Interviewer: The starting design is a 73-residue minibinder against an AraC-like DNA-binding protein from Bacteroidota.

The target sequence, possibly one domain of the protein, is: MRNPIPTEYVSRKAEILARFKQVLEDHLDDFMAGRIEKMHEIKEIANIMGLHPVHLSKVIKLETGHHACYFYEQRILLEAKKLLADTTLPIGMIAHRLDYDVSNFTKFFKRFTGITPSSFRKSIANHSE

The starting binder is: MTRAQRRRIRRLLRRLRRRFLRRNGRSAPFSFRAAVASGVLSDAEEDELFDAMLDAGIVPYDDGDEGAREFLA

A model of the two together, with the target as the first chain:
Amino acid sequence: MRNPIPTEYVSRKAEILARFKQVLEDHLDDFMAGRIEKMHEIKEIANIMGLHPVHLSKVIKLETGHHACYFYEQRILLEAKKLLADTTLPIGMIAHRLDYDVSNFTKFFKRFTGITPSSFRKSIANHSE
Amino acid sequence: MTRAQRRRIRRLLRRLRRRFLRRNGRSAPFSFRAAVASGVLSDAEEDELFDAMLDAGIVPYDDGDEGAREFLA
């Protein structure tokens, strides 16, 4: 009655979300590698996918509970942590590399991690000594 | 976009602008992206504004500053 293990079912909206994440990830890889100079707006991602930007934005919100910008922010946060850990670049240089001014970068980083970028870097240096 | 949608978005943007100016001074130039990034709205308030904009065909991440200038003019 319920004994067969079902093949995982993927709705149309789940397929759109998965493709969005793939397209966005590929784009952000290019940006972080310096192959492109500016992050694509949602309209460009949608154009690549053959979707209207409002429709894509609504699907993302419905499927994840987050707005599309959240996914950009999560990747930027990951890269910020790598740069803070792996380099001695000044905080301002890291911010500019990630397309932030220093003040906004500090607020962004603290908003999502609870501490400032300089405190984060200090905590890593103490730990790895 | 309906008249009701326009009124709702204008009301929500006026709230955002009011809080931004309180923090940065009454003569500060308003920027949608700067105001949202500053955290003057709760997550729920941000959702309310963004959802209202999307329902009206406006993409907040792409079009927010241009849209805000139009509604608050």
């Amino acid at each position: 009655m319920r004994n067969p293990i079902p093949t995982e079912y993927v709705s149309r909206k789940a397929e759109i979300l998965a493709r969005f994440k793939q397209v966005l990830e590929d784009h952000l890889d290019d940006f972080m590698a310096g192959r492109i100079e500016k992050m694509h707006e949602i309209k460009e991602i949608a154009n690549i996918m053959g979707l209207h930007p409002v429709h894509l934005s609504k699907v993302i919100k419905l499927e994840t509970g987050h707005h599309a910008c959240y996914f950009y922010e999560q990747r930027i946060l990951l890269e910020a942590k790598k740069l803070l850990a792996d380099t001695t670049l000044p905080i301002g240089m890291i911010a500019h590399r990630l397309d932030y001014d220093v003040s906004n970068f500090t607020k962004f980083f603290k908003r999502f991690t609870g501490i400032t970028p300089s405190s984060f870097r200090k905590s890593i240096a103490n730990h790895s000594e | 976009m309906t008249r009701a949608q326009r009124r709702r978005i204008r009301r929500l943007l006026r709230r955002l602008r009011r809080r931004f100016l309180r923090r940065n001074g009454r003569s500060a130039p308003f920027s949608f992206r700067a105001a949202v990034a500053s955290g003057v709205l709760s997550d729920a308030e941000e959702d309310e504004l963004f959802d209202a904009m999307l329902d009206a065909g406006i993409v907040p991440y792409d079009d927010g500053d241009e849209g805000a200038r139009e509604f608050l003019a």

How does it sit?

Designer: Along the binder's third helix, E46, D47 and D55 form salt bridges with the target's R111, K61 and K58, respectively. Binder D47 also hydrogen-bonds to target H67, while binder F50 rests on that histidine and L54 on target S57. In the following loop, binder V59 lies against the target's I42 and P53. From the fourth helix, Y61 meets the target's I42, C69 and Y72, and D62 hydrogen-bonds to the target backbone at I42 and K43. All these structures and binding effects are computed, so they may be mistaken.

Interviewer: The first round mutates the binder's V59→H. What happens?

Designer: The predicted effect is negative. Valine offers a compact, nonpolar surface to the target's I42 and P53, and with histidine no reliable bound arrangement emerges. The larger, more polar ring probably suits that hydrophobic patch poorly. The starting design remains the current lead.

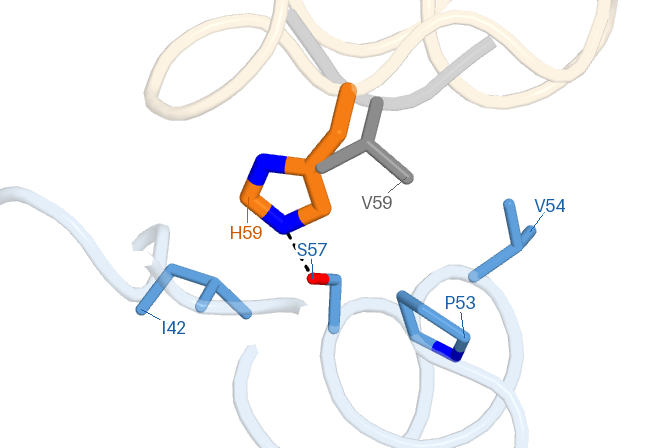
Binder mutation V59→H beside target I42, P53, V54 and S57, with the old side chain gray, the new one orange and the target's residues blue. Dashes in these pictures mark polar contacts in a single prediction; the discussion ignores those that don't recur across predictions.

Interviewer: What about D62→G?

Designer: Its predicted effect is negative too. The aspartate sits near a like charge, target E41, but it also leans on E41 and I42 and hydrogen-bonds to the backbone of I42 and K43. With glycine, the binder's placement becomes uncertain. Those hydrogen bonds seem to outweigh any repulsion, and glycine may also loosen the fourth helix.

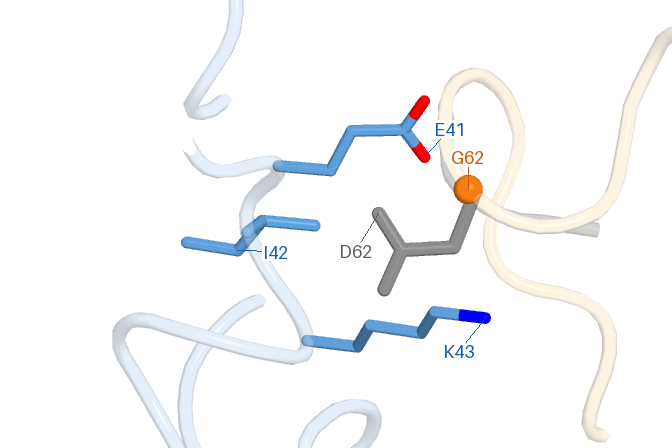
Binder mutation D62→G with target E41, I42 and K43.

Interviewer: Further along that helix comes G67→L.

Designer: Here the predicted effect is positive, and the mutation enters the current lead. Neither glycine nor leucine keeps up any contact with the target, so the interface doesn't explain the gain. Leucine favors a helix much more than glycine does, and it may steady the segment carrying binder Y61 and D62.

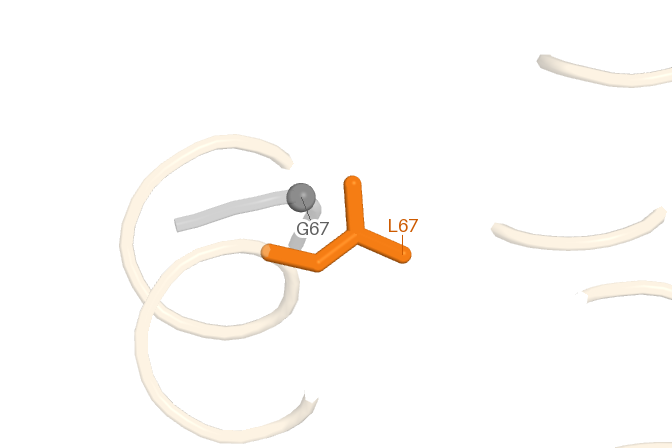
Binder mutation G67→L, with no target residue near enough to be drawn.

Interviewer: How does D51→L fare?

Designer: It has a strongly negative predicted effect. This third-helix aspartate only grazes target H67, yet with leucine the binder finds no convincing position. So light a contact hardly accounts for that. One possibility is that a greasy side chain is out of place so near the target's charged K61.

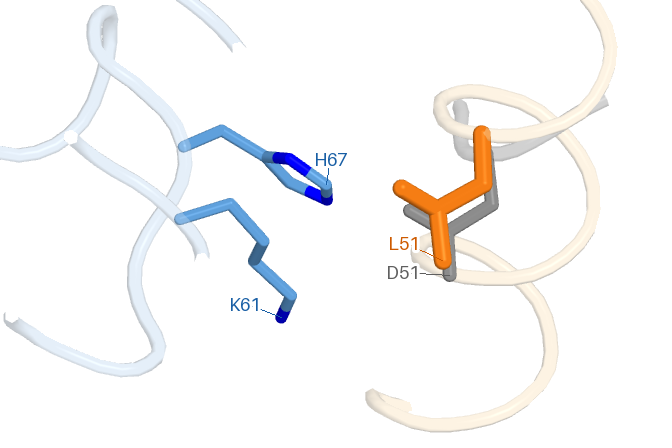
Binder mutation D51→L with target K61 and H67.

Interviewer: And its neighbor, F50→L?

Designer: That comes out positive in the prediction and joins the current lead. Leucine rests on target H67 as phenylalanine does, but the contacts around it shift. Binder D51 gains a salt bridge to target K61 and a hydrogen bond to H67, and binder L54 now reaches H67 too. In exchange, binder D47 loses its hydrogen bond to H67, and D55 its salt bridge to target K58. I infer that the smaller side chain lets the third helix settle more favorably.

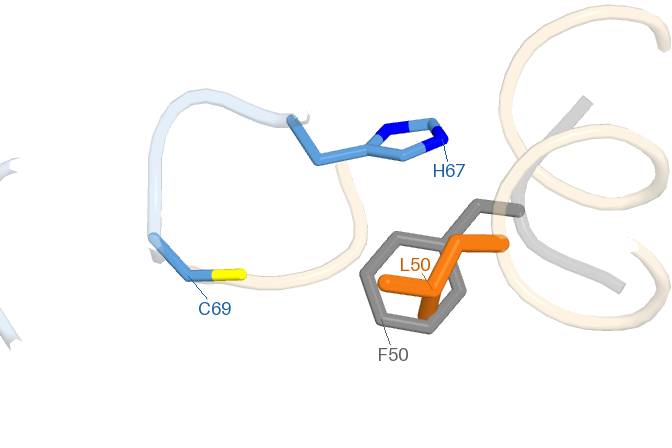
Binder mutation F50→L with target H67 and C69.

Interviewer: What does A37→D do in the second helix?

Designer: The predicted effect is about neutral, so the current lead keeps alanine, whose backbone hydrogen-bonds to target R111. Aspartate instead lies against target F108 and brings its negative charge close to target E73, while binder A34 loses touch with target N104. The new packing may roughly offset those costs.

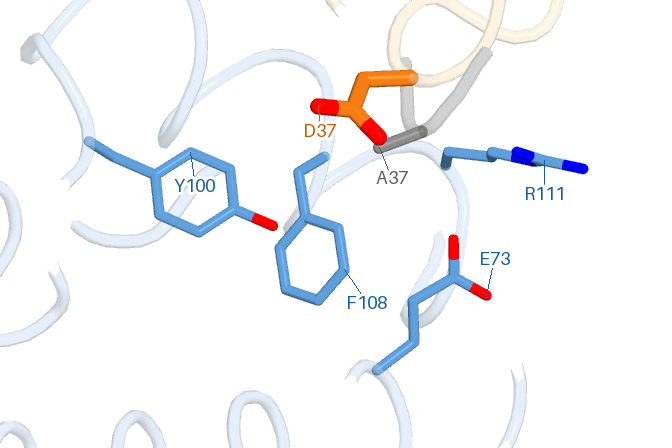
Binder mutation A37→D with target E73, Y100, F108 and R111.

Interviewer: Back in the third helix, what about L54→Y?

Designer: The prediction shows a large negative effect. Leucine fits against the target's S57, K58 and H67, whereas tyrosine leaves no dependable model of the complex. Its long, rigid ring probably needs more room than those residues allow.

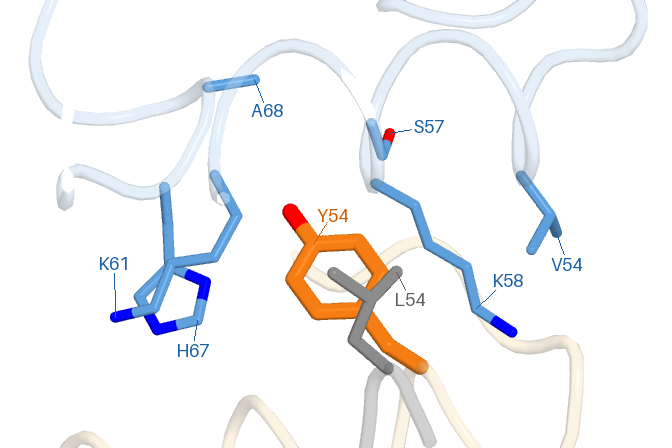
Binder mutation L54→Y with target V54, S57, K58, K61, H67 and A68.

Interviewer: How does S38→T turn out?

Designer: Its predicted effect is positive, and threonine is carried into the current lead. In this second-helix position, serine touches only target K107, while threonine also reaches N104 and F108. Next door, binder A37 gains a contact with target Y100. Threonine keeps the hydroxyl and adds a methyl group, which plausibly fills a small gap beside the aromatic ring of F108.

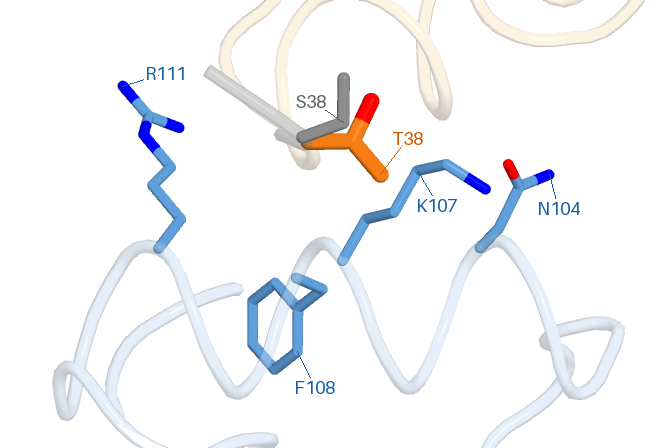
Binder mutation S38→T with target N104, K107, F108 and R111.

Interviewer: What comes of L54→A?

Designer: A sharply negative predicted effect. Where leucine nestles against the target's S57, K58 and H67, alanine just brushes V54 and K58. Other contacts go too: binder R33 loses its salt bridge with target E41, binder Y61 leaves E41, and binder V59 leaves target V54. Leucine's bulk appears to seat the binder well beyond its own position.

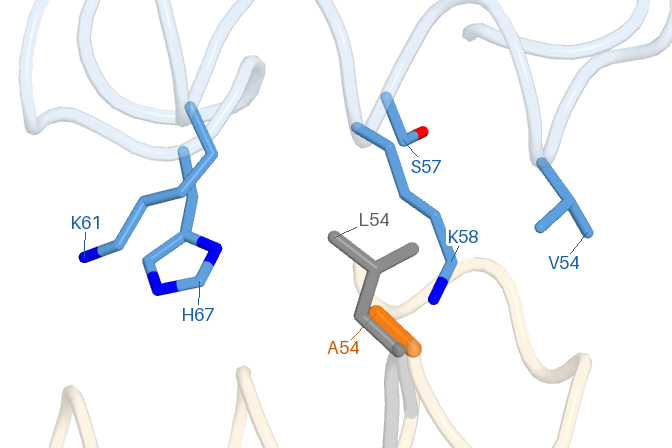
Binder mutation L54→A with target V54, S57, K58, K61 and H67.

Interviewer: The next round is D51→N.

Designer: The effect is predicted to be negative. In the current lead, the aspartate has a salt bridge to target K61 and a hydrogen bond to H67. Asparagine, similar in shape but uncharged, only skims both. Binder D47 regains its hydrogen bond to H67 and D62 gains contact with target K43, but binder L54 slips off K58 and H67. That suggests the charge helps hold this helix in place.

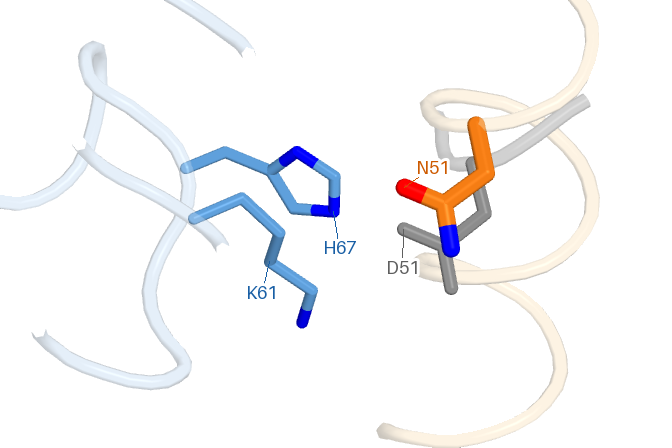
Binder mutation D51→N with target K61 and H67.

Interviewer: And V59→T, in the loop?

Designer: That is heavily negative in the prediction. Valine now covers the target's I42, P53 and V54, and with threonine the binder has no well-defined placement. The two are nearly the same shape, with a hydroxyl replacing a methyl. Taken with the histidine result, this points to a patch that wants a nonpolar partner.

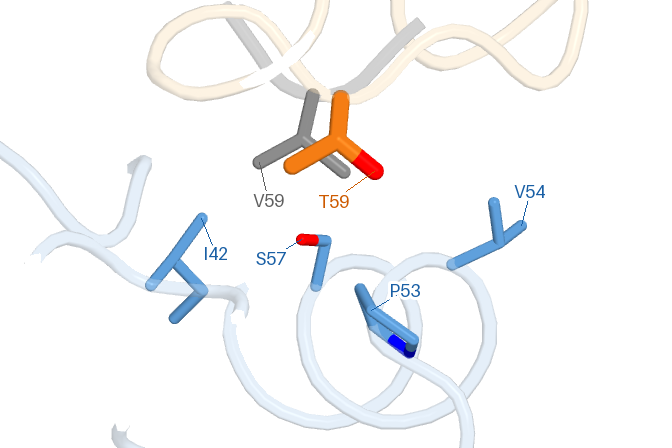
Binder mutation V59→T with target I42, P53, V54 and S57.

Interviewer: What does the prediction say about D51→Q?

Designer: The effect is negative by a wide margin. Glutamine lies against target H67, but makes neither aspartate's hydrogen bond there nor its salt bridge to K61. Binder L54 comes off H67, and binder R33 and Y61 lose their contacts with target E41. Leucine, asparagine and glutamine all lack the negative charge, which is probably what this position needs.

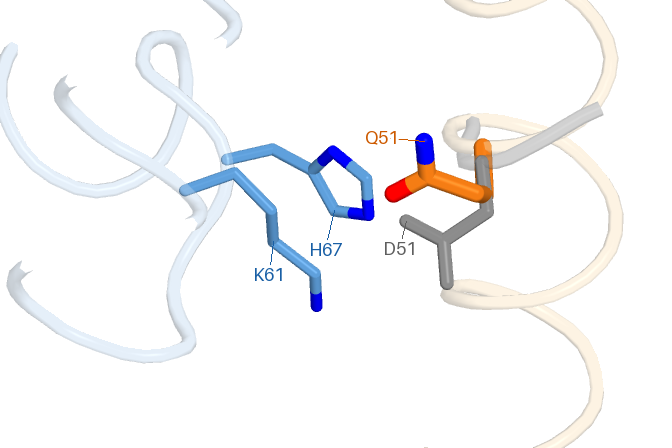
Binder mutation D51→Q with target K61 and H67.

Interviewer: D62→G comes up again, now on the current lead. What is the result?

Designer: This time the predicted effect is strongly negative. The hydrogen bonds to the target backbone at I42 and K43 disappear, and glycine scarcely meets E41. Binder Y61 loses target I42, and binder A37 loses target Y100. Binder R33 trades target E41 for a salt bridge with D99 and hydrogen bonds to the backbone of L98 and D99. The binder seems to shift without its aspartate anchor, and the new contacts don't compensate.

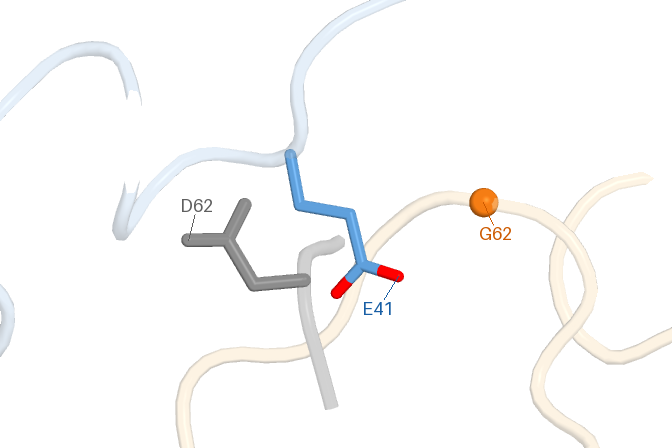
Binder mutation D62→G near target E41, with the old binder laid onto the new pose.

Interviewer: What about L54→F?

Designer: Expect a large negative effect. Leucine's fit against the target's S57, K58 and H67 gives way to a complex that can't be modelled with confidence. Phenylalanine lacks tyrosine's hydroxyl, so the likely trouble with both is the size and shape of the ring.

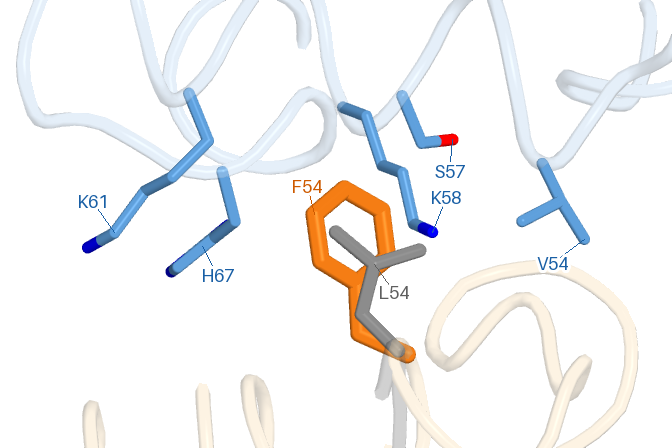
Binder mutation L54→F with target V54, S57, K58, K61 and H67.

Interviewer: How does D47→N compare?

Designer: Its predicted effect is steeply negative. This third-helix aspartate forms a salt bridge with target K61, whereas asparagine makes only glancing contact with K61 and H67. Binder D62 picks up target K43, but binder R33 loses its salt bridge to E41, and binder A37 parts from Y100. Target K61 appears to want acidic partners at both 47 and 51.

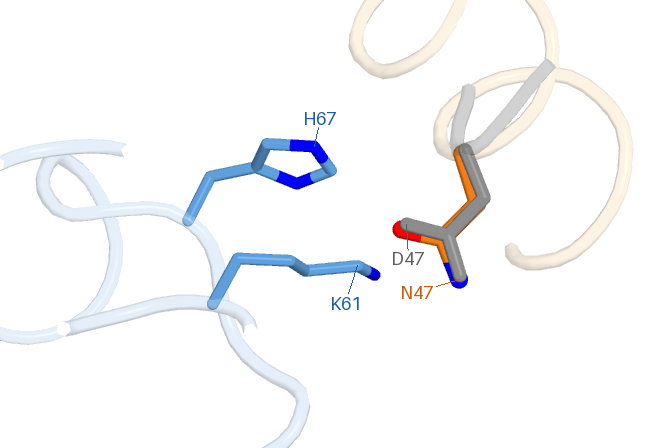
Binder mutation D47→N with target K61 and H67.

Interviewer: And T38→E?

Designer: The predicted effect is very negative. Threonine touches the target's N104, K107 and F108, but glutamate keeps only K107, without forming a salt bridge. Binder A37 also loses target Y100. A long, charged side chain probably can't fill the spot as threonine's short branch does, even with a lysine nearby.

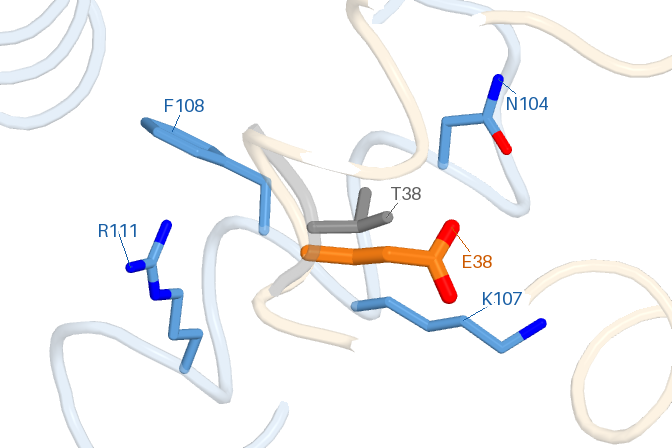
Binder mutation T38→E with target N104, K107, F108 and R111.

Interviewer: What does L54→Y do now that the current lead has threonine at 38?

Designer: Once more the predicted effect is strongly negative. Leucine sits against the target's S57, K58 and H67, and tyrosine again yields no trustworthy placement. With alanine apparently too small and both aromatics too bulky, the site looks selective for size and shape.

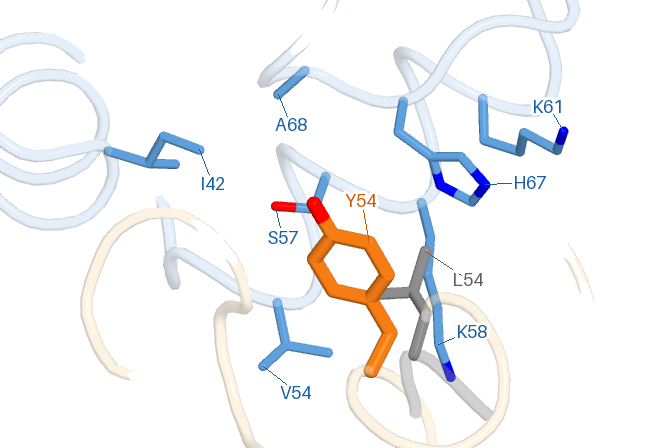
Binder mutation L54→Y with target I42, V54, S57, K58, K61, H67 and A68.

Interviewer: Which design is best overall?

Designer: The one carrying G67→L, F50→L and S38→T. It is predicted to bind far better than the start, with a confidently modelled interface.

Its sequence is: MTRAQRRRIRRLLRRLRRRFLRRNGRSAPFSFRAAVATGVLSDAEEDELLDAMLDAGIVPYDDGDELAREFLA

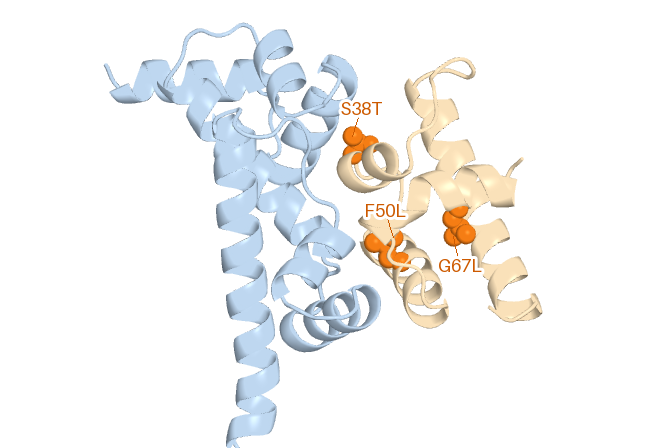
The whole final complex, with the target pale blue, the binder pale orange and the side chains that differ from the start as orange spheres.

Interviewer: So what does this target want from a binder?

Designer: The predictions favor a third helix with aspartates at 47 and 51 facing target K61, leucine at 50 against H67, and leucine at 54 against S57, K58 and H67. They favor nonpolar valine at 59 on the target's I42, P53 and V54, aspartate at 62 bonding to the backbone of I42 and K43, and compact threonine at 38 against N104, K107 and F108. Away from the interface, leucine is preferred to glycine at binder position 67.

Binder Y61 on the target's I42, C69 and Y72 also forms part of the modelled interface, as do the salt bridges from binder E46 to target R111 and binder R33 to target E41, though no round mutates them.

The predictions argue against removing the charge at binder positions 47 or 51, an aromatic ring or alanine at 54, a polar side chain at 59, glycine at 62 and glutamate at 38.